# Designing a nanobody against a DUF6876 protein

A tryptophan, with its broad indole ring, was the most distinctive residue of this site on a DUF6876 domain-containing protein from Arsenicibacter rosenii. It sat on a helix, in a surface that mixed hydrophobic and acidic side chains.

Target sequence: MTPAEKADHLTKELRRFTGTVTWFRHILFPKYLYTEGVRFLAEEAEAYWLIEMIFAFQTKPVIRNAGYFQAWDLIVHDNKTATLTCENGNCDLVFTHHLTFTDFPLPKVKMFFIHDTLLLTSEY

Starting nanobody: EVQLQASGGGLVQAGGSLRLSCAASRSLGSFTFLGWYRQAPGKQRELVASILYGGVLYYPDSVKGRFAISRDNAENTVYLQMNSLKPEDTAVYYCNTLDPKNRQFWGQGTQVTVSS

The two are predicted to dock like this:
């Protein structure tokens, strides 16, 4: 599957996730959960590292002080660098992390972290 | 598939240092996560240091500033330098990796005992 075909397939399939009936516990960070849609994204994009980073960053004071609602946004730039940001429930940017390289197949993805659970925005 | 062998544990006095090694049976470059965990008797296994995707280092607050994870790709080895050790650091220490498909690989543990 070409990169464009993979991105198109993934974009199409992600729209199907409008809720979840099963939650998955993260093997490295067992306090935190993620939804069926997040699991699908991680498997298809080989992006469990993104889940891991978001969960690892929860120990940072600026992240913990963001409250029960966080919006996480990954933007992949044309030069294959990426920016991962966290906003609190008031849309204040509280954290930015730069990736010097990623082959993540989508130009962007946004997820919510609510009450220790990571979910796609379409599942909210 | 990878085999991991942790070593370097032992008995040390509080305030002392130890360096743990985790030898991998193949190249570390194919893994998206390299980490050290510990488990004390009666407690859950907990992450104490990791190298995440893109080389991002992560430490929980309990060890931050005292522990340092590193890797030597030529030797296929991950290290944990532990300084300013406390009796609370007493545990069996395990190394672990993840590949891009989220397959988890664990090493056998090495005992670290910190006396007061």
């Amino acid at each position: 599957m070409t990169p464009a075909e993979k991105a198109d397939h993934l974009t199409k399939e992600l729209r199907r996730f409008t809720g979840t009936v099963t939650w998955f516990r993260h093997i490295l960070f067992p306090k935190y959960l993620y939804t069926e849609g997040v699991r699908f994204l991680a498997e298809e994009a080989e992006a469990y590292w993104l889940i891991e980073m978001i969960f690892a960053f929860q120990t940072k004071p600026v992240i913990r002080n963001a409250g029960y609602f966080q919006a996480w946004d990954l933007i992949v730039h044309d030069n294959k660098t990426a920016t991962l940001t966290c906003e609190n429930g008031n849309c204040d940017l509280v954290f930015t992390h730069h990736l010097t390289f990623t082959d993540f197949p989508l130009p962007k993805v946004k997820m919510f972290f609510i009450h220790d659970t990571l979910l796609l925005t379409s599942e909210y | 598939e990878v085999q991991l062998q942790a070593s370097g544990g032992g008995l040390v006095q509080a305030g002392g240092s130890l360096r743990l090694s985790c030898a991998a049976s193949r190249s570390l470059g194919s893994f998206t996560f390299l980490g050290w965990y510990r488990q004390a008797p009666g407690k859950q296994r907990e992450l104490v240091a990791s190298i995440l995707y893109g080389g991002v280092l992560y430490y929980p607050d309990s060890v931050k500033g005292r522990f340092a994870i590193s890797r030597d790709n030529a030797e296929n080895t991950v290290y944990l330098q532990m300084n300013s050790l406390k009796p609370e650091d007493t545990a069996v220490y395990y190394c672990n990796t993840l590949d891009p498909k989220n397959r988890q690989f664990w090493g056998q543990g090495t005992q670290v005992t910190v006396s007061s």

All structures and changes in binding were computed, and none was checked by measurement. Numbering runs sequentially along each chain, without an antibody scheme. Every mutation was made in the nanobody, on the best design so far, called the parent.

At the start, the binder's CDR2 loop lay against target Trp49 and its neighbours. CDR1 and the framework touched target Leu28 and Phe29, while CDR3 reached target Ile27, Leu28, Glu46 and Tyr48.

## Glutamate in place of Gln104

In this mutant, predicted recognition of the target was about equal to the parent's. Both side chains packed against target Ile27 from CDR3. They are similar in shape, and the new charge found no partner, which may explain the tie. The parent was kept.

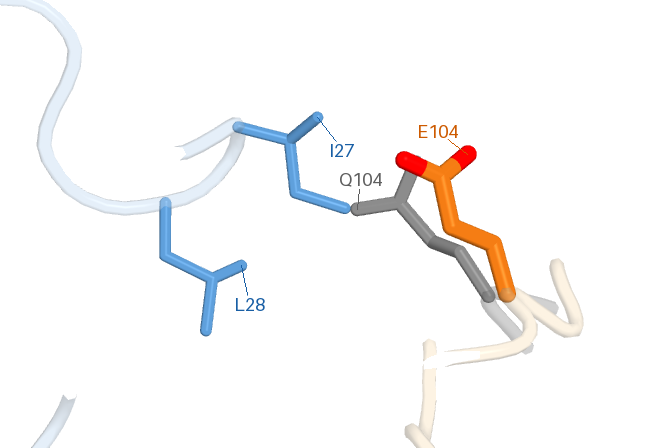
Glutamate in place of Gln104 near target Ile27 and Leu28, with the old side chain gray, the new one orange and target residues blue. Dashes in these pictures mark polar contacts in a single prediction; the description keeps to bonds found in a majority of the models.

## Aspartate in place of Tyr53 and Tyr58, tryptophan in place of Tyr59

From what the model said, these CDR2 mutations likely diminished binding. Tyr53 had packed against target Trp49 and hydrogen-bonded to Thr102, while Tyr58 had covered target Phe29, Ala56 and Thr59. Tyr59 had no steady contact. The mutant could not be placed reliably, perhaps because small, charged aspartates suit largely nonpolar surfaces poorly.

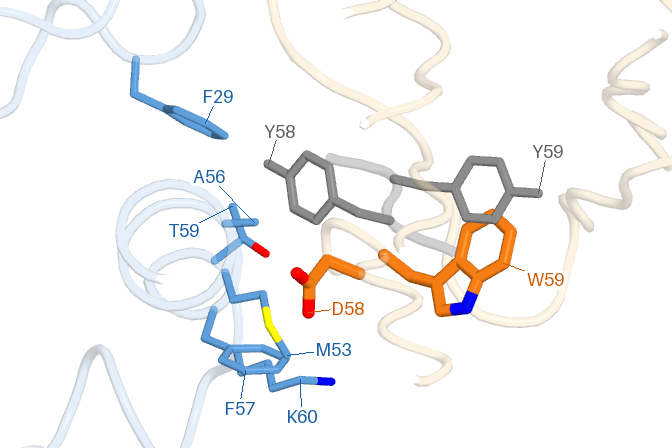
Aspartate in place of Tyr58 and tryptophan in place of Tyr59, near target Phe29, Ala56 and Thr59.

## Aspartate in place of Tyr53, tryptophan in place of Tyr58, glutamate in place of Asn96

The predicted effect of this trio was unfavorable for binding. Asn96, in CDR3, had only grazed target Leu28. Although position 58 stayed aromatic, the binding mode was again uncertain. Both this mutant and the previous one had lost the Tyr53 ring beside target Trp49, making that loss a suspect.

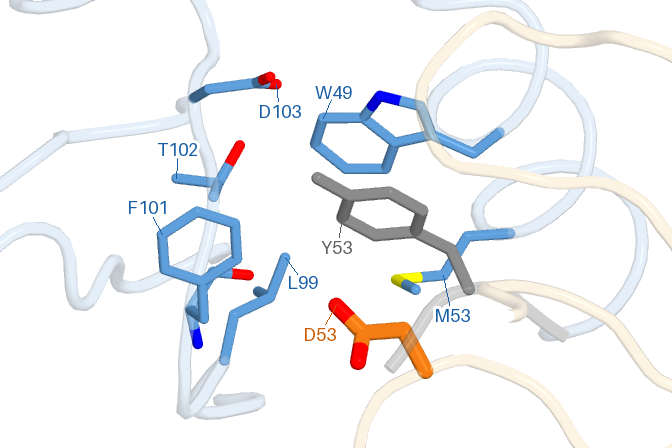
Aspartate in place of Tyr53, near target Trp49, Met53 and Thr102.

## Aspartate in place of Gly54, glutamine in place of Tyr58

For this CDR2 pair, the model expected binding to rise. Gly54 had made no steady contact, whereas Asp54 packed against target Leu99 and hydrogen-bonded to Thr100, including its backbone. Binder Tyr53 also gained packing on target Met53 and Leu99. Gln58 only brushed the target, so the new hydrogen bonds were the likelier source of the gain, though neither mutation was tested alone. This mutant became the parent.

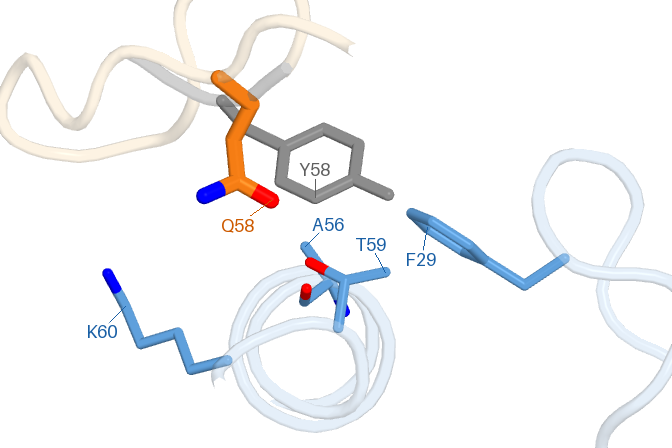
Glutamine in place of Tyr58, near target Phe29, Ala56, Thr59 and Lys60.

## Lysine in place of Pro100

With lysine at this CDR3 position, predicted recognition improved over the parent's. Proline had lightly touched target Glu46 and Tyr48, and lysine merely skimmed Tyr48, so the contacts did not explain the gain. A positive charge near an acidic surface, or a freer backbone, may have helped. Lys100 was carried forward.

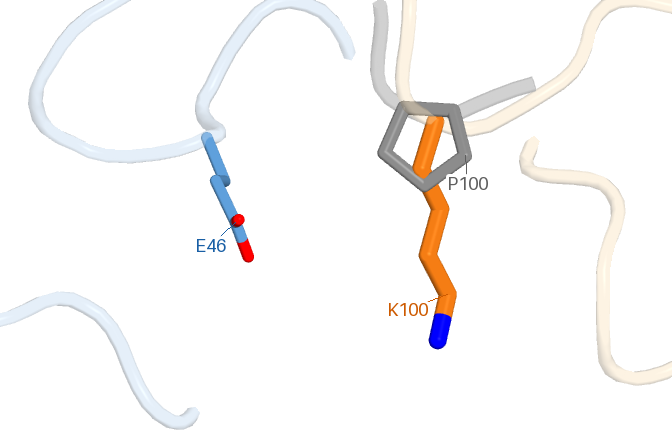
Lysine in place of Pro100, near target Glu46.

## Tyrosine in place of Gln58, arginine in place of Leu98, glutamate in place of Asn102

According to the model, these mutations likely enhanced binding. The restored Tyr58 exchanged a hydrogen bond to the backbone of target Ala56 for packing on Phe29, Ala56 and Thr59. In CDR3, Leu98 had rested against target Leu28 and Glu52, and Arg98 formed a salt bridge with that glutamate. Glu102 still packed on target Tyr48 but brought a like charge close to Glu52.

Elsewhere, binder Tyr53 gained a hydrogen bond to the backbone of target Phe101, Val56 met target Phe57, and Lys100 met target Glu46. A few contacts disappeared, including binder Thr32's hydrogen bond to target Glu52. The ring and the salt bridge plausibly outweighed the costs, and all three mutations entered the new parent.

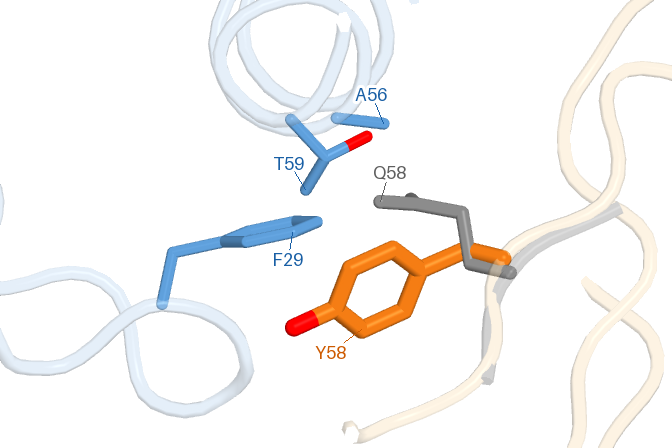
Tyrosine in place of Gln58 near target Phe29, Ala56 and Thr59, with the old binder laid onto the new pose.

## Isoleucine in place of Leu52, proline in place of Arg98, valine in place of Glu102

The computed effect was strongly unfavorable for binding. All three original residues had lain near target Glu52. Valine removed a like charge, but proline removed the salt bridge and restricted the backbone, while isoleucine changed the shape of a CDR2 contact. No dependable pose emerged to separate these effects.

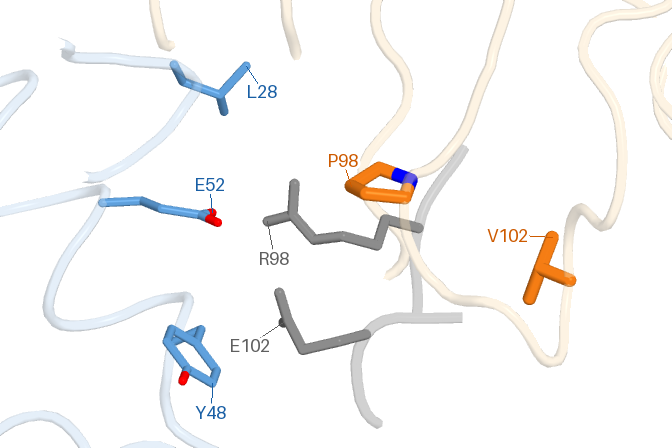
Proline in place of Arg98 and valine in place of Glu102 near target Leu28, Tyr48 and Glu52, with the mutant laid onto the parent's pose.

## Phenylalanine in place of Tyr53, histidine in place of Lys101

Here the model expected binding to fall sharply. Phe53 still packed on target Trp49, Met53 and Leu99, but lacked the hydroxyl and lost the bond to the Phe101 backbone. In CDR3, His101 made a hydrogen bond to target Glu46 where lysine had made a salt bridge. Binder Asp54 and Lys100 also lost contacts. Preserving the ring's packing was apparently not enough when these polar interactions weakened.

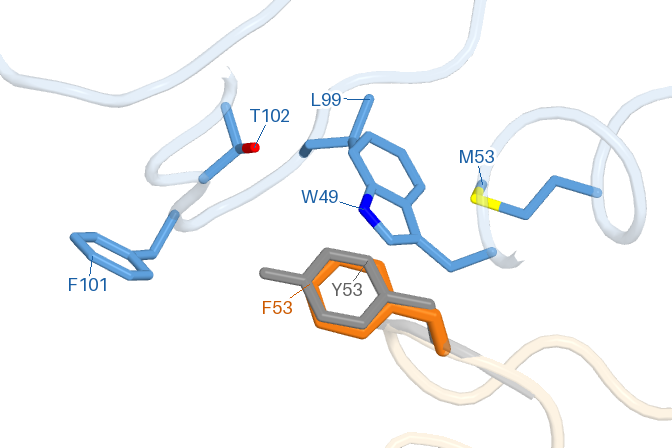
Phenylalanine in place of Tyr53, near target Trp49, Met53, Leu99 and Phe101.

## Tyrosine in place of Asp54, proline in place of Val56

In this mutant, predicted recognition was far poorer than in the parent. Asp54 had hydrogen-bonded to target His97 and Thr100, and Val56 had packed on target Phe57. A bulky ring probably could not reproduce the carboxylate's bonds, and proline may have distorted CDR2. The model found no convincing placement.

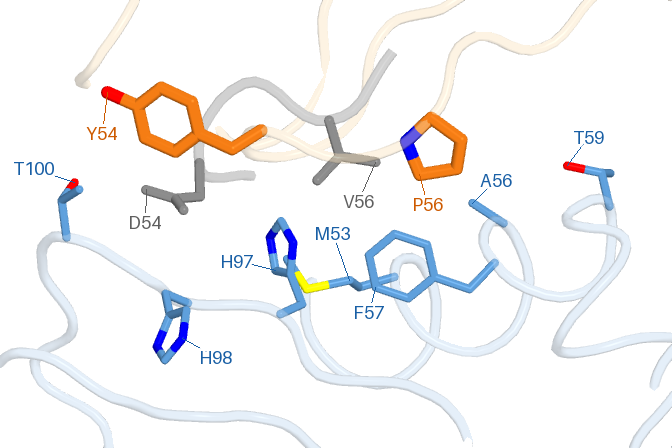
Tyrosine in place of Asp54 and proline in place of Val56, near target Phe57, His97 and Thr100.

## Phenylalanine in place of Gly29

From what the model said, this CDR1 mutation likely had little effect on binding. Neither residue made steady contact with the target, so the added ring seemingly had nothing to pack against. The parent was retained.

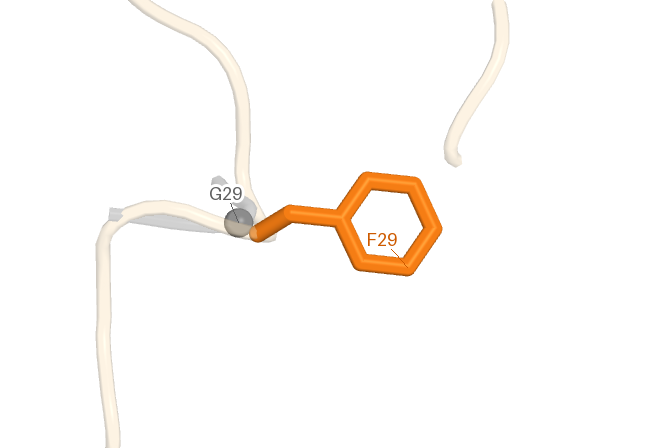
Phenylalanine in place of Gly29, with no target residue close enough to be drawn.

## Tyrosine in place of Phe33, aspartate in place of Tyr53, leucine in place of Glu102

The predicted effect on binding was very unfavorable. Tyrosine added a hydroxyl to a CDR1 ring that had packed on target Leu28, and leucine removed the like charge near target Glu52. Aspartate again removed the ring lying on target Trp49. As with the earlier Asp53 mutants, no reliable pose was found, although the other mutations could have contributed.

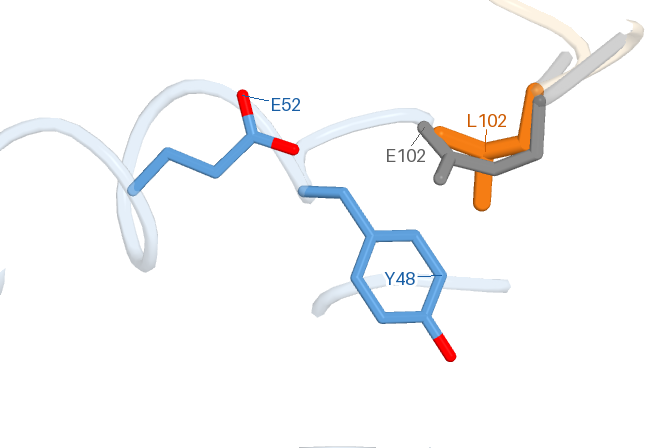
Leucine in place of Glu102 near target Tyr48 and Glu52, with the mutant laid onto the parent's pose.

## Isoleucine in place of Asp54, phenylalanine in place of Tyr58, glycine in place of Arg98

For this combination, the model expected a steep fall in binding. Isoleucine's side chain could not hydrogen-bond to target His97 or Thr100, and glycine could not pair with target Glu52. Those losses seemed more serious than removing the Tyr58 hydroxyl, but the pose was too uncertain to confirm this.

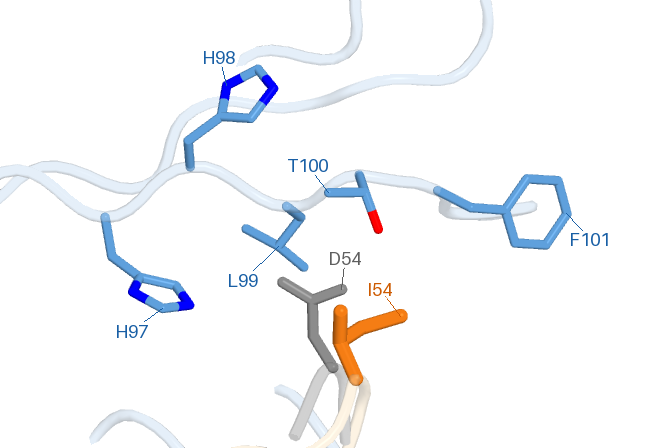
Isoleucine in place of Asp54, near target His97, Leu99 and Thr100.

## Leucine in place of Thr32, tyrosine in place of Leu52, proline in place of Tyr58

This mutant's predicted recognition was much poorer than the parent's. Thr32, in CDR1, had only grazed target Trp49. The other mutations put a ring where leucine had fitted against target Glu52 and removed the aromatic cover from target Phe29. Either could have accounted for the lack of a credible pose.

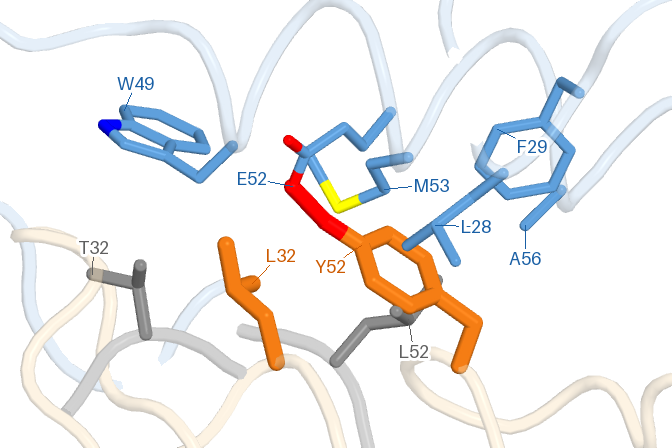
Tyrosine in place of Leu52 and leucine in place of Thr32, near target Trp49, Glu52 and Met53.

## Leucine in place of Phe33, serine in place of Lys101

The model indicated that this pair likely diminished binding greatly. Leu33 still packed on target Leu28, now joined by binder framework residue Tyr37. Ser101, short and uncharged, scarcely reached target Glu46. As in the His101 mutant, the salt bridge was gone, suggesting that lysine's charge and reach mattered, though neither substitution was tested alone.

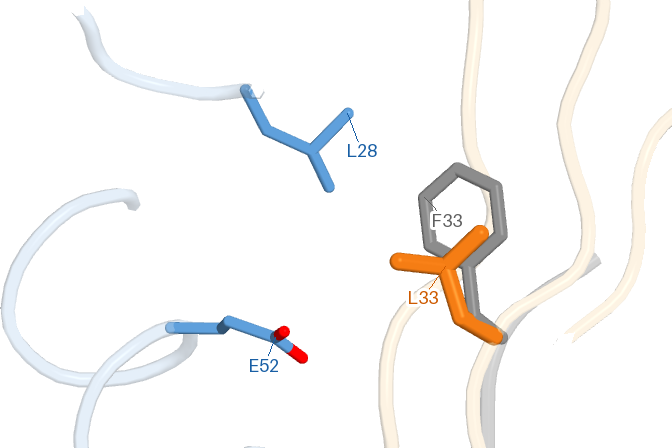
Leucine in place of Phe33, near target Leu28 and Glu52.

## Phenylalanine in place of Leu52, proline in place of Tyr58

The computed effect of this pair was strongly unfavorable for binding. Phenylalanine added bulk beside target Glu52, while proline could not span target Phe29, Ala56 and Thr59 as tyrosine had. Even with binder Thr32 intact, the model could not settle on a pose.

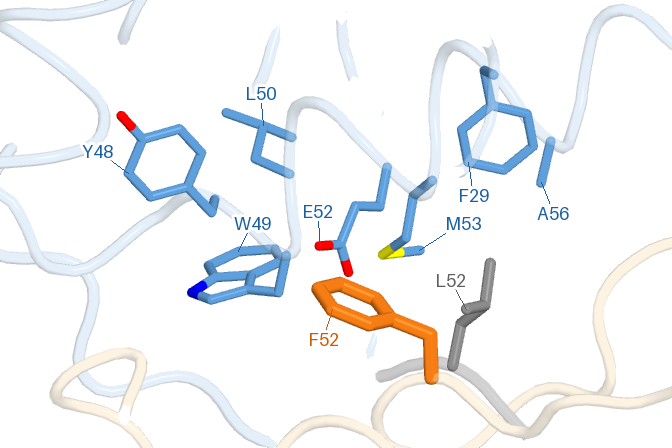
Phenylalanine in place of Leu52 near target Trp49, Glu52 and Met53, with the mutant laid onto the parent's pose.

## Tyrosine in place of Leu52

For tyrosine alone, the model expected binding to drop sharply. Leucine had packed against target Glu52, and this single mutation sufficed to leave the complex without a trustworthy pose. Isoleucine and phenylalanine had also appeared only in poorly ranked mutants, consistent with a space that suited leucine's particular shape.

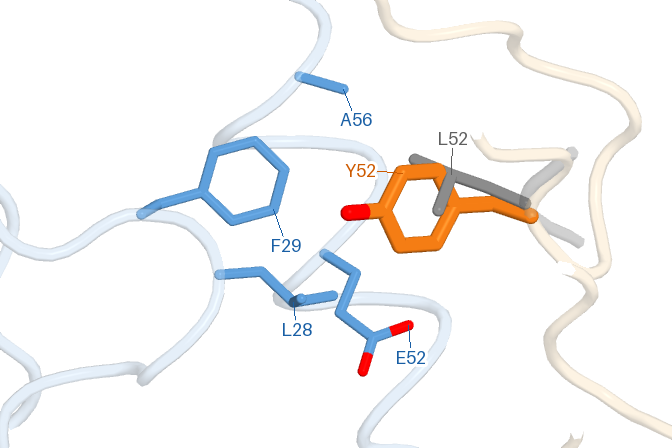
Tyrosine in place of Leu52 near target Phe29, Glu52 and Ala56, with the mutant laid onto the parent's pose.

## Glycine in place of Asp54, leucine in place of Arg98, asparagine in place of Glu102

With these starting residues restored, predicted recognition was far poorer than in the parent. Gly54 lost the hydrogen bonds to target His97 and Thr100. Leu98 packed on target Ile27 and Leu28 instead of pairing with Glu52, while Asn102 stayed on target Tyr48. Binder Tyr53 switched its hydrogen bond from target Phe101 to Thr102, and Tyr58 lost target Phe29 and Ala56. The polar contacts thus appeared to help position the neighbouring rings.

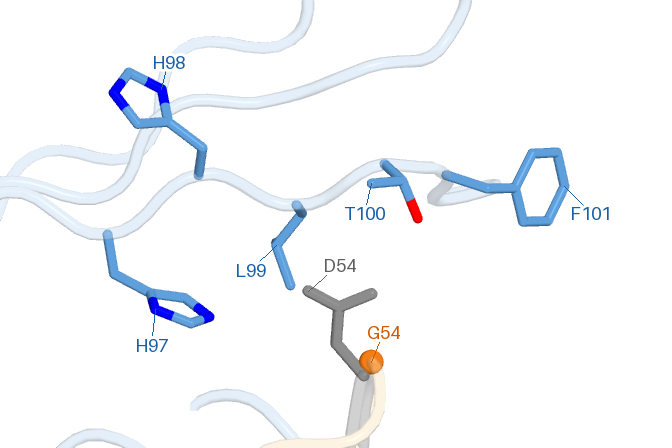
Glycine in place of Asp54, near target His97, Leu99 and Thr100.

## Glutamate in place of Tyr53, proline in place of Asp54

From what the model said, this pair likely weakened binding severely. Glutamate put a charge where a ring had met target Trp49, Met53 and Leu99, and proline removed the carboxylate that bonded to target His97 and Thr100. With both adjacent anchors altered, no reliable placement remained.

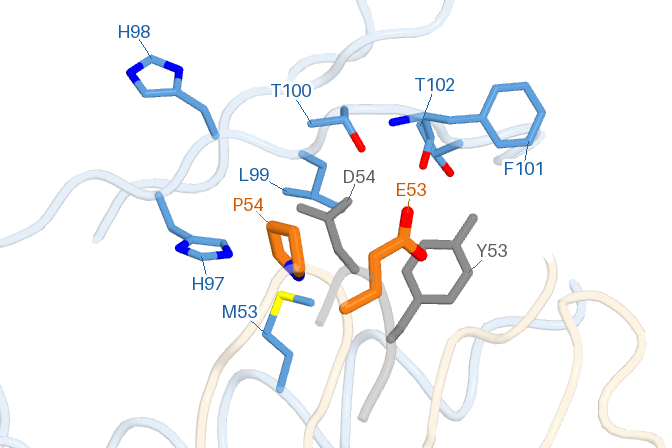
Proline in place of Asp54 and glutamate in place of Tyr53, near target Met53, His97, Leu99 and Thr100.

## The best design and what the target favored

The best design carried aspartate in place of Gly54, arginine in place of Leu98, lysine in place of Pro100 and glutamate in place of Asn102. Its predicted binding was far better than the starting nanobody's, and its interface was modelled with confidence.

Final sequence: EVQLQASGGGLVQAGGSLRLSCAASRSLGSFTFLGWYRQAPGKQRELVASILYDGVLYYPDSVKGRFAISRDNAENTVYLQMNSLKPEDTAVYYCNTRDKKERQFWGQGTQVTVSS

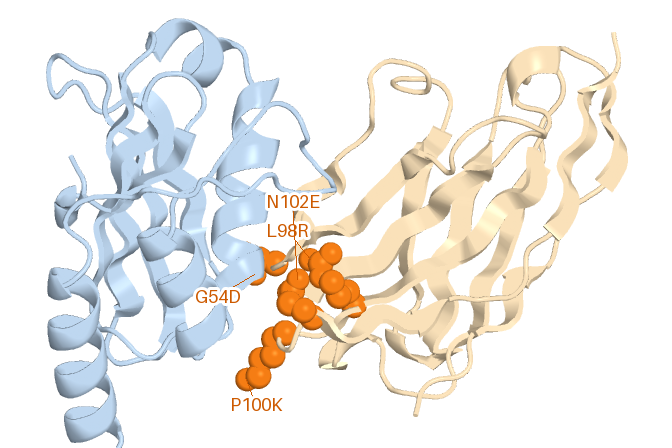
The whole final complex, with the target pale blue, the binder pale orange and side chains that differ from the start as orange spheres.

In CDR2, the predictions favored leucine's shape at position 52, a tyrosine at 53 that packed on target Trp49 and bonded to the Phe101 backbone, and an aspartate at 54 that bonded to target His97 and Thr100. Hydrophobic contacts completed this face, with binder Val56 on target Phe57, Tyr58 on target Phe29, and Phe33 from CDR1 on target Leu28.

In CDR3, they favored long, positive side chains. Binder Arg98 formed a salt bridge with target Glu52, Lys100 with target Glu46 and Asp103, and Lys101 with target Glu46. Binder Glu102 packed on target Tyr48, but its charge was never shown to help.

The predictions argued against rings at binder position 52, acids at 53, loss of the carboxylate at 54, prolines at CDR2 contacts, and loss of positive charge at 98 or 101. Most of these cautions came from combined mutations, and only tyrosine in place of Leu52 was shown to lower predicted binding on its own.